Scientist: The target is a BrnT family toxin from Moraxella, possibly just one domain of it: MNQTHIINDITFEWDSNKALLISKTHGVTFQECATILFNPTTITKQDYRDYGERRFISTGCSDKARILTVVWTERYDKIRLITGFLASKDQIKEFYYG

The starting design is an 80-residue minibinder: MSEEKKEKLEEAIEEMNLAAMAIASIFDKLFDRLEELLEEGGISSEEAKKLVEELRKEYKRAMRMAMLAISEIMEKLEKQ

In silico complex, binder last:
């Protein structure tokens, strides 16, 4: 089931079952994941693998002072959050050297 | 007292992080404005454009260093 959340006039959506999964397995919420996308220091790469849609991978600091990696895509006027987790050591290095 | 004091420290660290995010947003808008003024004013100096781009990269590196340091402090606090 899709959930919708509005932050700073941007509409985010995500699957509710995935939200429960990442909360239990990674200790993160999609609400926190969304906050890195408003941080101008966040780095973003396009994932060029063919998923039938363009996917982006962002690594940045959340409003809870944690470095996260978030996978997302654009859907019309919405941002769909696909997954999120604490950044790996290699992703933290990419963030630092951005 | 330890749990209450830890919660207050976590809140202060989160407030410092939110301030860092706000500062980063202000500077990013300032650099956007500088880039716009260079293009609107007909200033075509590649040296000026490169300088603005380099300054933006340096500001972001400084802010990332600050945010990473704050994140490490939060991580250590949560482990205690």

How does it sit?

Colleague: All structures and outcomes here are model predictions, with no binding measured. The binder lays two helices against the target. On the first, Asn17 hydrogen-bonds to the backbone of target Ser62, while Leu18, Met21, Ala24 and Asp28 rest against target loops. On the second, Lys60, Arg64 and Ser71 bond to target backbone, and Met65, Met67 and Leu68 add nonpolar contacts. This design is our first template, the one to beat.

Scientist: What does E14D+D28S do to the binder? Glu14 grazes target Lys64, and Asp28 rests on target Pro40.

Colleague: It ranks worse. Both shorter side chains keep those contacts, but binder Lys60 loses its hydrogen bond to target Pro40. That loss may contribute, though neither mutation can be singled out.

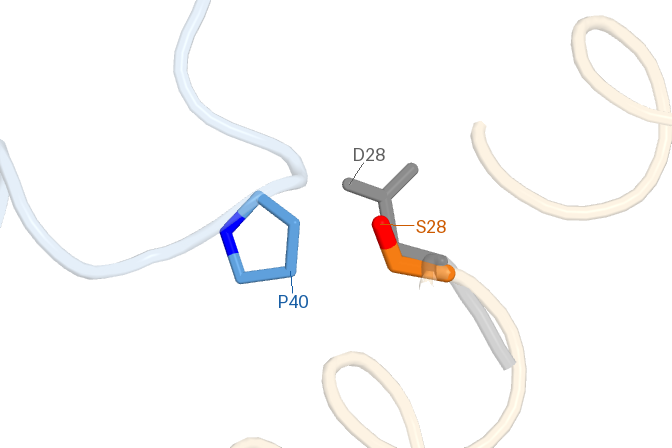
D28S beside target Pro40, with the old side chain gray, the new one orange and target residues blue. Here and below, any dashes link polar atoms that lie close in one sampled model; the description keeps to bonds found in a majority of the models.

Scientist: And K60R+I70E? Lys60 bonds to the backbone of target Pro40, and Ile70 brushes target Ala65.

Colleague: Predicted binding is far weaker, and the model cannot place the binder reliably. Arginine keeps the charge but changes the geometry, while glutamate puts a charge beside a nonpolar side chain. Either could be responsible.

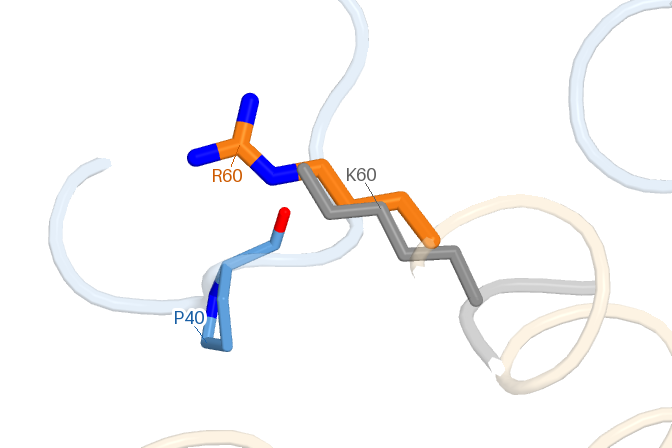
K60R with target Pro40.

Scientist: Take R64K+M74E. Arg64 bonds to the backbone of target Thr41 and lies against target Phe95. Met74 skims target Lys64 and Ala65.

Colleague: This variant is much less likely to bind, by the model, and its placement is uncertain. Lysine lacks arginine's flat guanidinium group, which can donate hydrogen bonds in several directions. That may matter, although the new glutamate could also hurt.

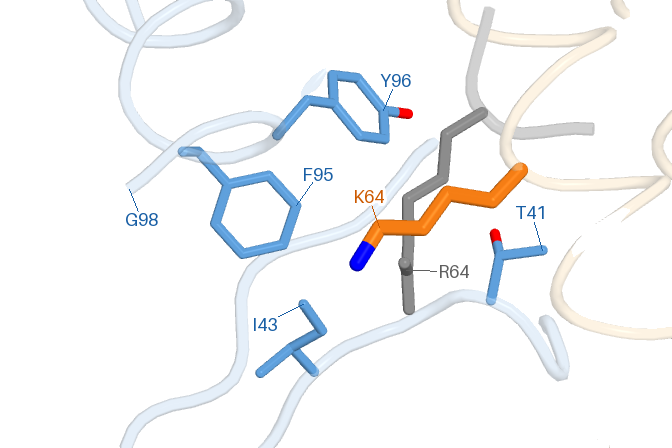
R64K among target Thr41, Ile43, Phe95, Tyr96 and Gly98.

Scientist: What about E14Q+R61Q? Glu14 only grazes target Lys64, and Arg61 has no consistent partner.

Colleague: It ranks about level, so the template stays. Gln14 leans on target Lys64 and bonds to its backbone, and Gln61 bonds to the backbone of target Tyr96. Perhaps these bonds merely replace ones made with water.

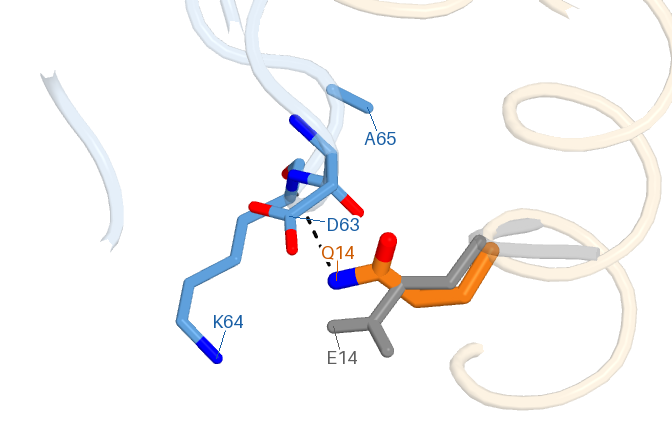
E14Q near target Asp63, Lys64 and Ala65.

Scientist: How does M21L+D28F fare? Met21 touches target Asn39, and Asp28 touches target Pro40.

Colleague: The pair is computed to be highly unfavorable, with no dependable binding arrangement. Branched leucine may not fit where flexible methionine does, or phenylalanine may crowd the loop.

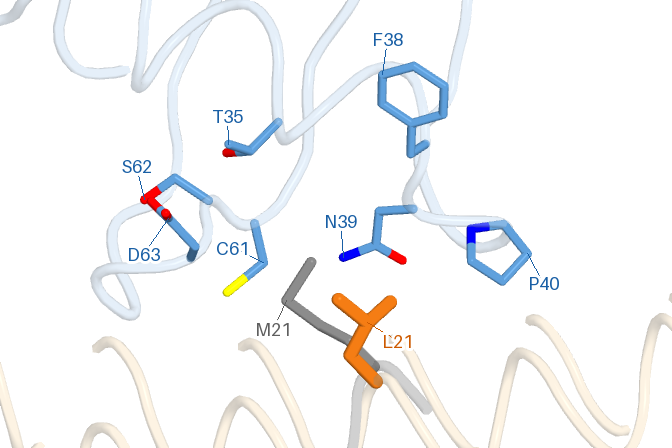
M21L with target Thr35, Phe38, Asn39, Pro40 and Cys61 through Asp63.

Scientist: Suppose we make E14W+L18Y, replacing Glu14 at the edge of target Lys64 and Leu18 against target Asp63.

Colleague: That is predicted to diminish binding sharply. The model finds no convincing placement, possibly because two large rings are too much for this polar loop.

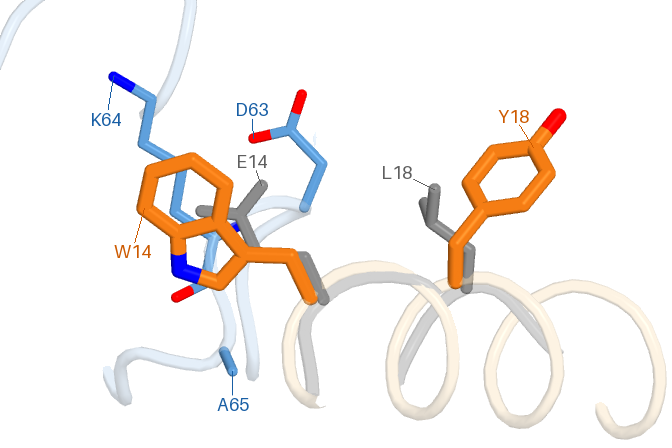
E14W+L18Y beside target Asp63, Lys64 and Ala65.

Scientist: Then K60F+M65K? Lys60 has its backbone bond to target Pro40, and Met65 lies against target Tyr96.

Colleague: This one ranks better and becomes the template. Phe60 gives up the bond and covers target Pro40 and Thr41, while Lys65 keeps the Tyr96 contact. Binder Arg64 now reaches target Ile43 and bonds to the backbone of target Gly98, and binder Arg61 bonds to that of target Tyr97. An aromatic face plausibly suits proline's ring, and lysine's long stem can stand in for methionine, but the credit belongs to the pair.

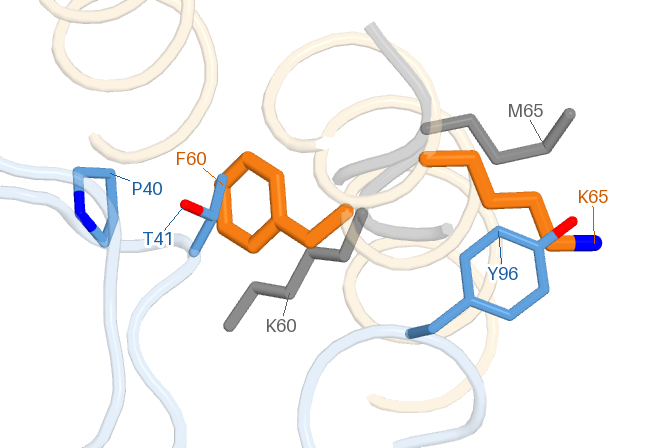
K60F+M65K with target Pro40, Thr41 and Tyr96.

Scientist: On that template, what does L18Y+R61D do? Leu18 meets target Asp63, and Arg61 has its bond to target Tyr97.

Colleague: Predicted binding is much weaker, with no trustworthy structure for the complex. Aspartate cannot donate that hydrogen bond and may be repelled by the target's nearby C-terminus. Both variants containing L18Y fare badly, so tyrosine is also suspect.

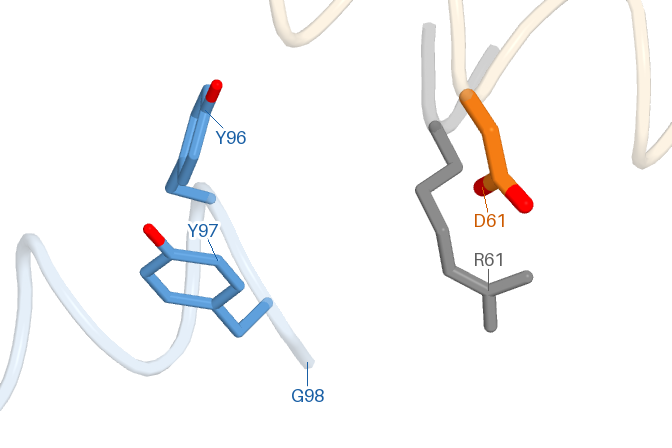
R61D near target Tyr96, Tyr97 and Gly98.

Scientist: Consider M63Q+R64F. Met63 brushes target Thr41. Arg64 bonds to the backbones of target Thr41, Phe95 and Gly98, and touches target Ile43.

Colleague: It ranks far worse, and the model cannot settle how it docks. Phenylalanine's ring offers no hydrogen-bond donors to those backbones, a likely cause, though Gln63 may contribute.

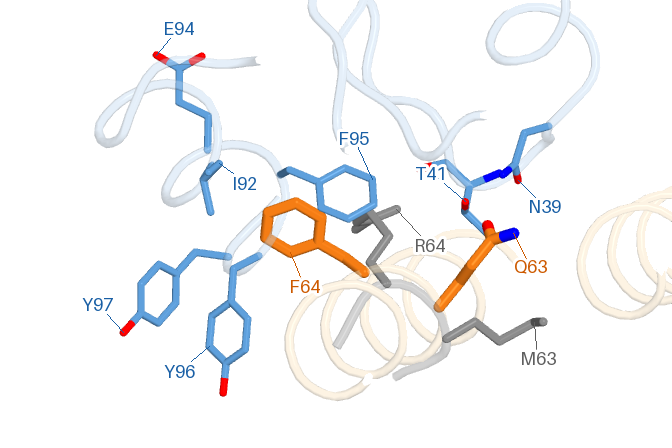
M63Q+R64F laid onto the template's pose, with target Asn39, Thr41, Ile92 and Glu94 through Tyr97.

Scientist: And M21W+F60K? Met21 sits against target Asn39, Ser62 and Asp63, and Phe60 covers target Pro40 and Thr41.

Colleague: By the model, this variant is far less likely to bind. Trp21 keeps methionine's contacts and adds target Thr35, and Lys60 regains its bond to Pro40. However, binder Arg61 loses its bond to target Tyr97, and binder Arg64 fits less closely against target Gly98. Removing the ring at 60 may undo the earlier gain, or tryptophan may be too bulky.

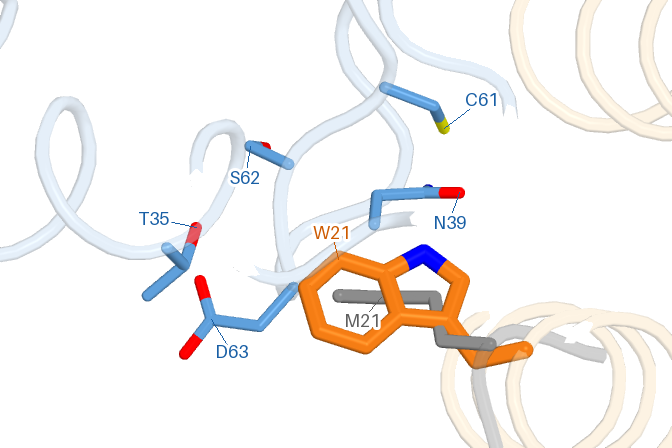
M21W with target Thr35, Asn39, Cys61, Ser62 and Asp63.

Scientist: What happens with S25Q+M67F? Ser25 scarcely reaches target Phe38 and Pro40, while Met67 lies across target Asn39, Thr41 and Cys61.

Colleague: They are predicted to boost binding, and both carry forward into a new template. Gln25 bonds to the backbone of Phe38 and rests on Pro40. Phe67 keeps methionine's partners and adds target Phe95, and binder Met63 settles against Thr41. Longer reach and fuller packing probably outweigh the backbone bonds lost between binder Arg61 and target Tyr97, and between binder Ser71 and target Ala65.

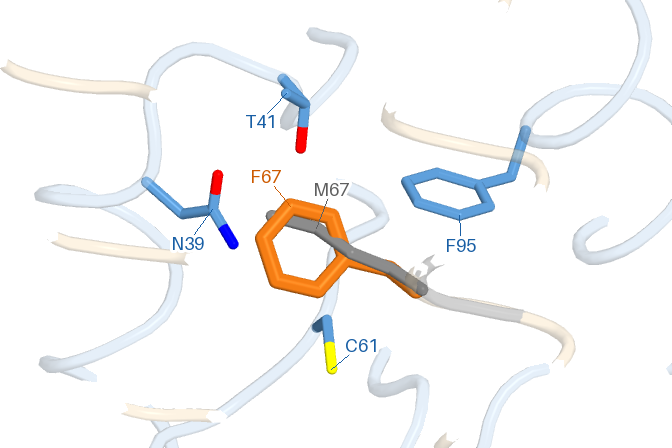
M67F among target Asn39, Thr41, Cys61 and Phe95.

Scientist: How about E14I+S71A? Glu14 skims target Asp63 and Lys64, and Ser71 touches target Ile67.

Colleague: The combination is computed to be strongly unfavorable. Ile14 leans on target Lys64 and Ala71 still meets Ile67, while binder Met63 slips off target Thr41. These small shifts don't explain so large a drop.

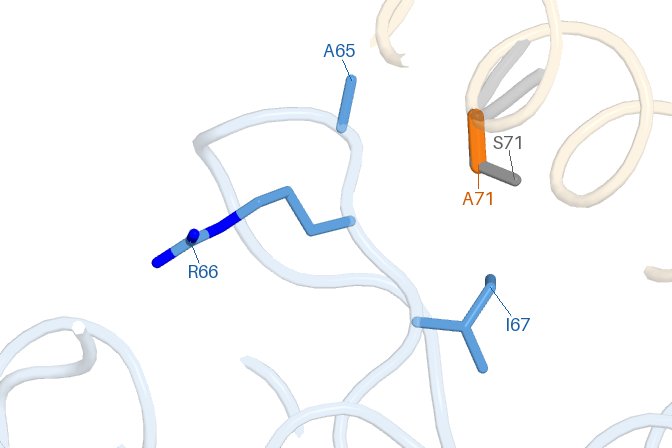
S71A beside target Ala65, Arg66 and Ile67.

Scientist: Take M21T+R64S. Met21 contacts target Asn39, and Arg64 bridges target Thr41, Phe95 and Gly98.

Colleague: Predicted binding is far weaker, and the binder's position becomes uncertain. Serine can hydrogen-bond but is presumably too short to span that gap, and threonine also sacrifices reach.

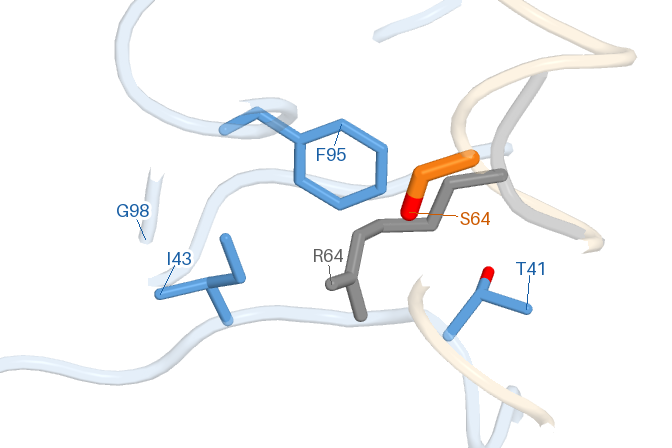
R64S with target Thr41, Ile43, Phe95 and Gly98.

Scientist: And E14G+R64P, changing Glu14 at the fringe of target Asp63 and Lys64 along with that same bridging arginine?

Colleague: It ranks much worse, with no reliable docking. Glycine and proline both tend to destabilize helices, and proline cannot make arginine's bonds, so both fold and interface may suffer.

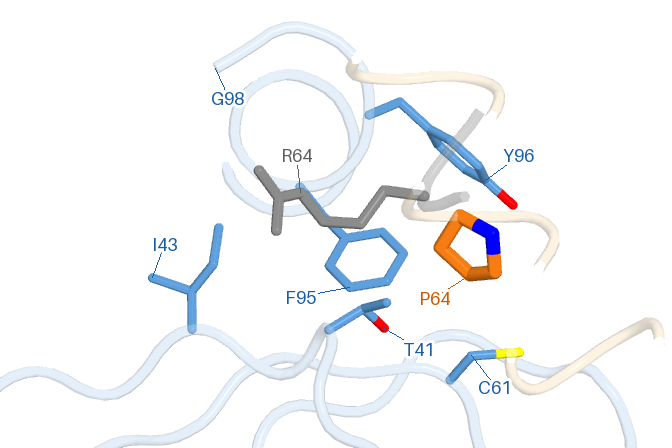
R64P with target Thr41, Ile43, Cys61, Phe95, Tyr96 and Gly98.

Scientist: What does F60T+F67T give? Phe60 covers target Pro40 and Thr41, and Phe67 meets target Asn39, Thr41, Cys61 and Phe95.

Colleague: The model makes binding much less likely. Thr60 hardly reaches its partners, and Thr67 keeps only Cys61 and Phe95. Binder Ser71 regains its bond to target Ala65, but binder Met63 leaves Thr41, and binder Arg64 loses target Ile43 and its bond to Phe95. Small side chains probably leave this area underfilled, loosening their neighbours.

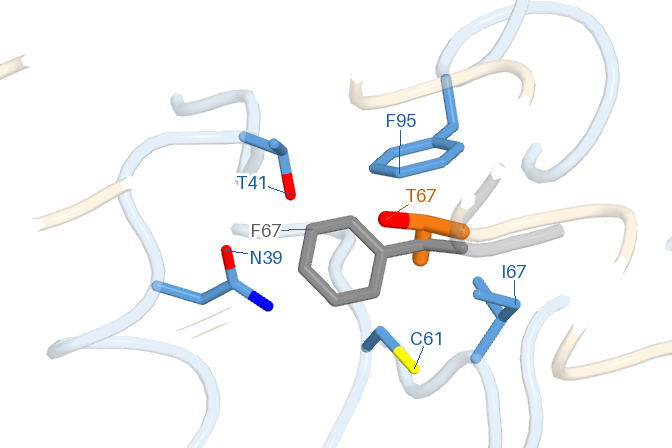
F67T among target Asn39, Thr41, Cys61, Ile67 and Phe95.

Scientist: What about D28P+F60Y? Asp28 and Phe60 both touch target Pro40, and Phe60 also touches target Thr41.

Colleague: That is predicted to diminish binding. Pro28 and Tyr60 retain those contacts, but binder Met21 parts from target Asn39, and binder Gln25 no longer rests on Pro40. Proline may distort the first helix, though tyrosine's hydroxyl could play a part.

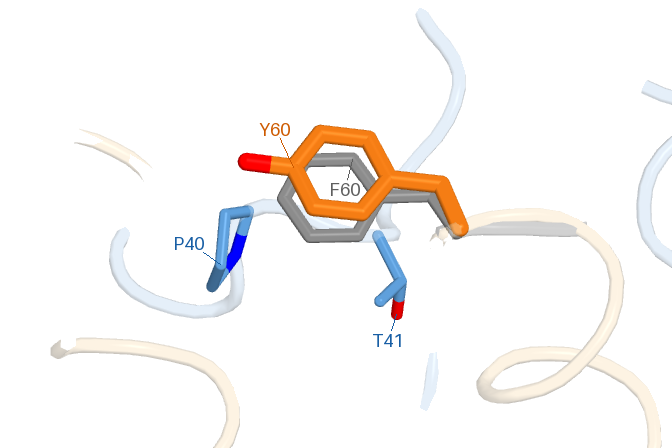
F60Y beside target Pro40 and Thr41.

Scientist: Which design comes out best overall?

Colleague: The template carrying S25Q+K60F+M65K+M67F. It ranks far better than the start, and its predicted interface is confident: MSEEKKEKLEEAIEEMNLAAMAIAQIFDKLFDRLEELLEEGGISSEEAKKLVEELRKEYFRAMRKAFLAISEIMEKLEKQ

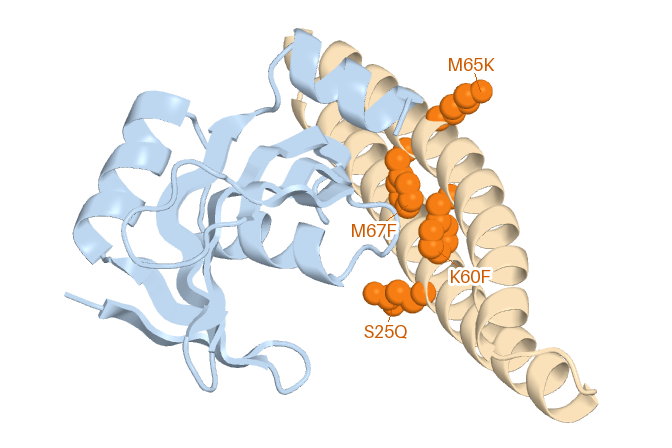
The final complex, with the target pale blue, the binder pale orange and side chains that differ from the start as orange spheres.

Scientist: So what does this target want from a binder?

Colleague: The predictions favor arginine at binder position 64, bonding to the backbones of target Thr41, Phe95 and Gly98. Around it they favor phenylalanine at 60, over target Pro40 and Thr41, and at 67, between target Asn39, Cys61 and Phe95. Binder Leu68 supplies a nonpolar side chain for target Ile92 and Tyr96, with Lys65's long stem alongside and small Ser71 against target Ile67.

On the first helix, they favor Gln25 reaching the backbone of target Phe38, Asn17 bonding to that of target Ser62, and the moderate bulk of Leu18 and Met21 against the target's loops.

Every variant replacing binder Arg64 or Met21 ranks far worse. The predictions also argue against tyrosine at 18, threonines at 60 and 67, and proline within these helices, while added hydrogen bonds at the edge bring no clear gain. Since the mutations all come in pairs, each single-position preference remains an inference.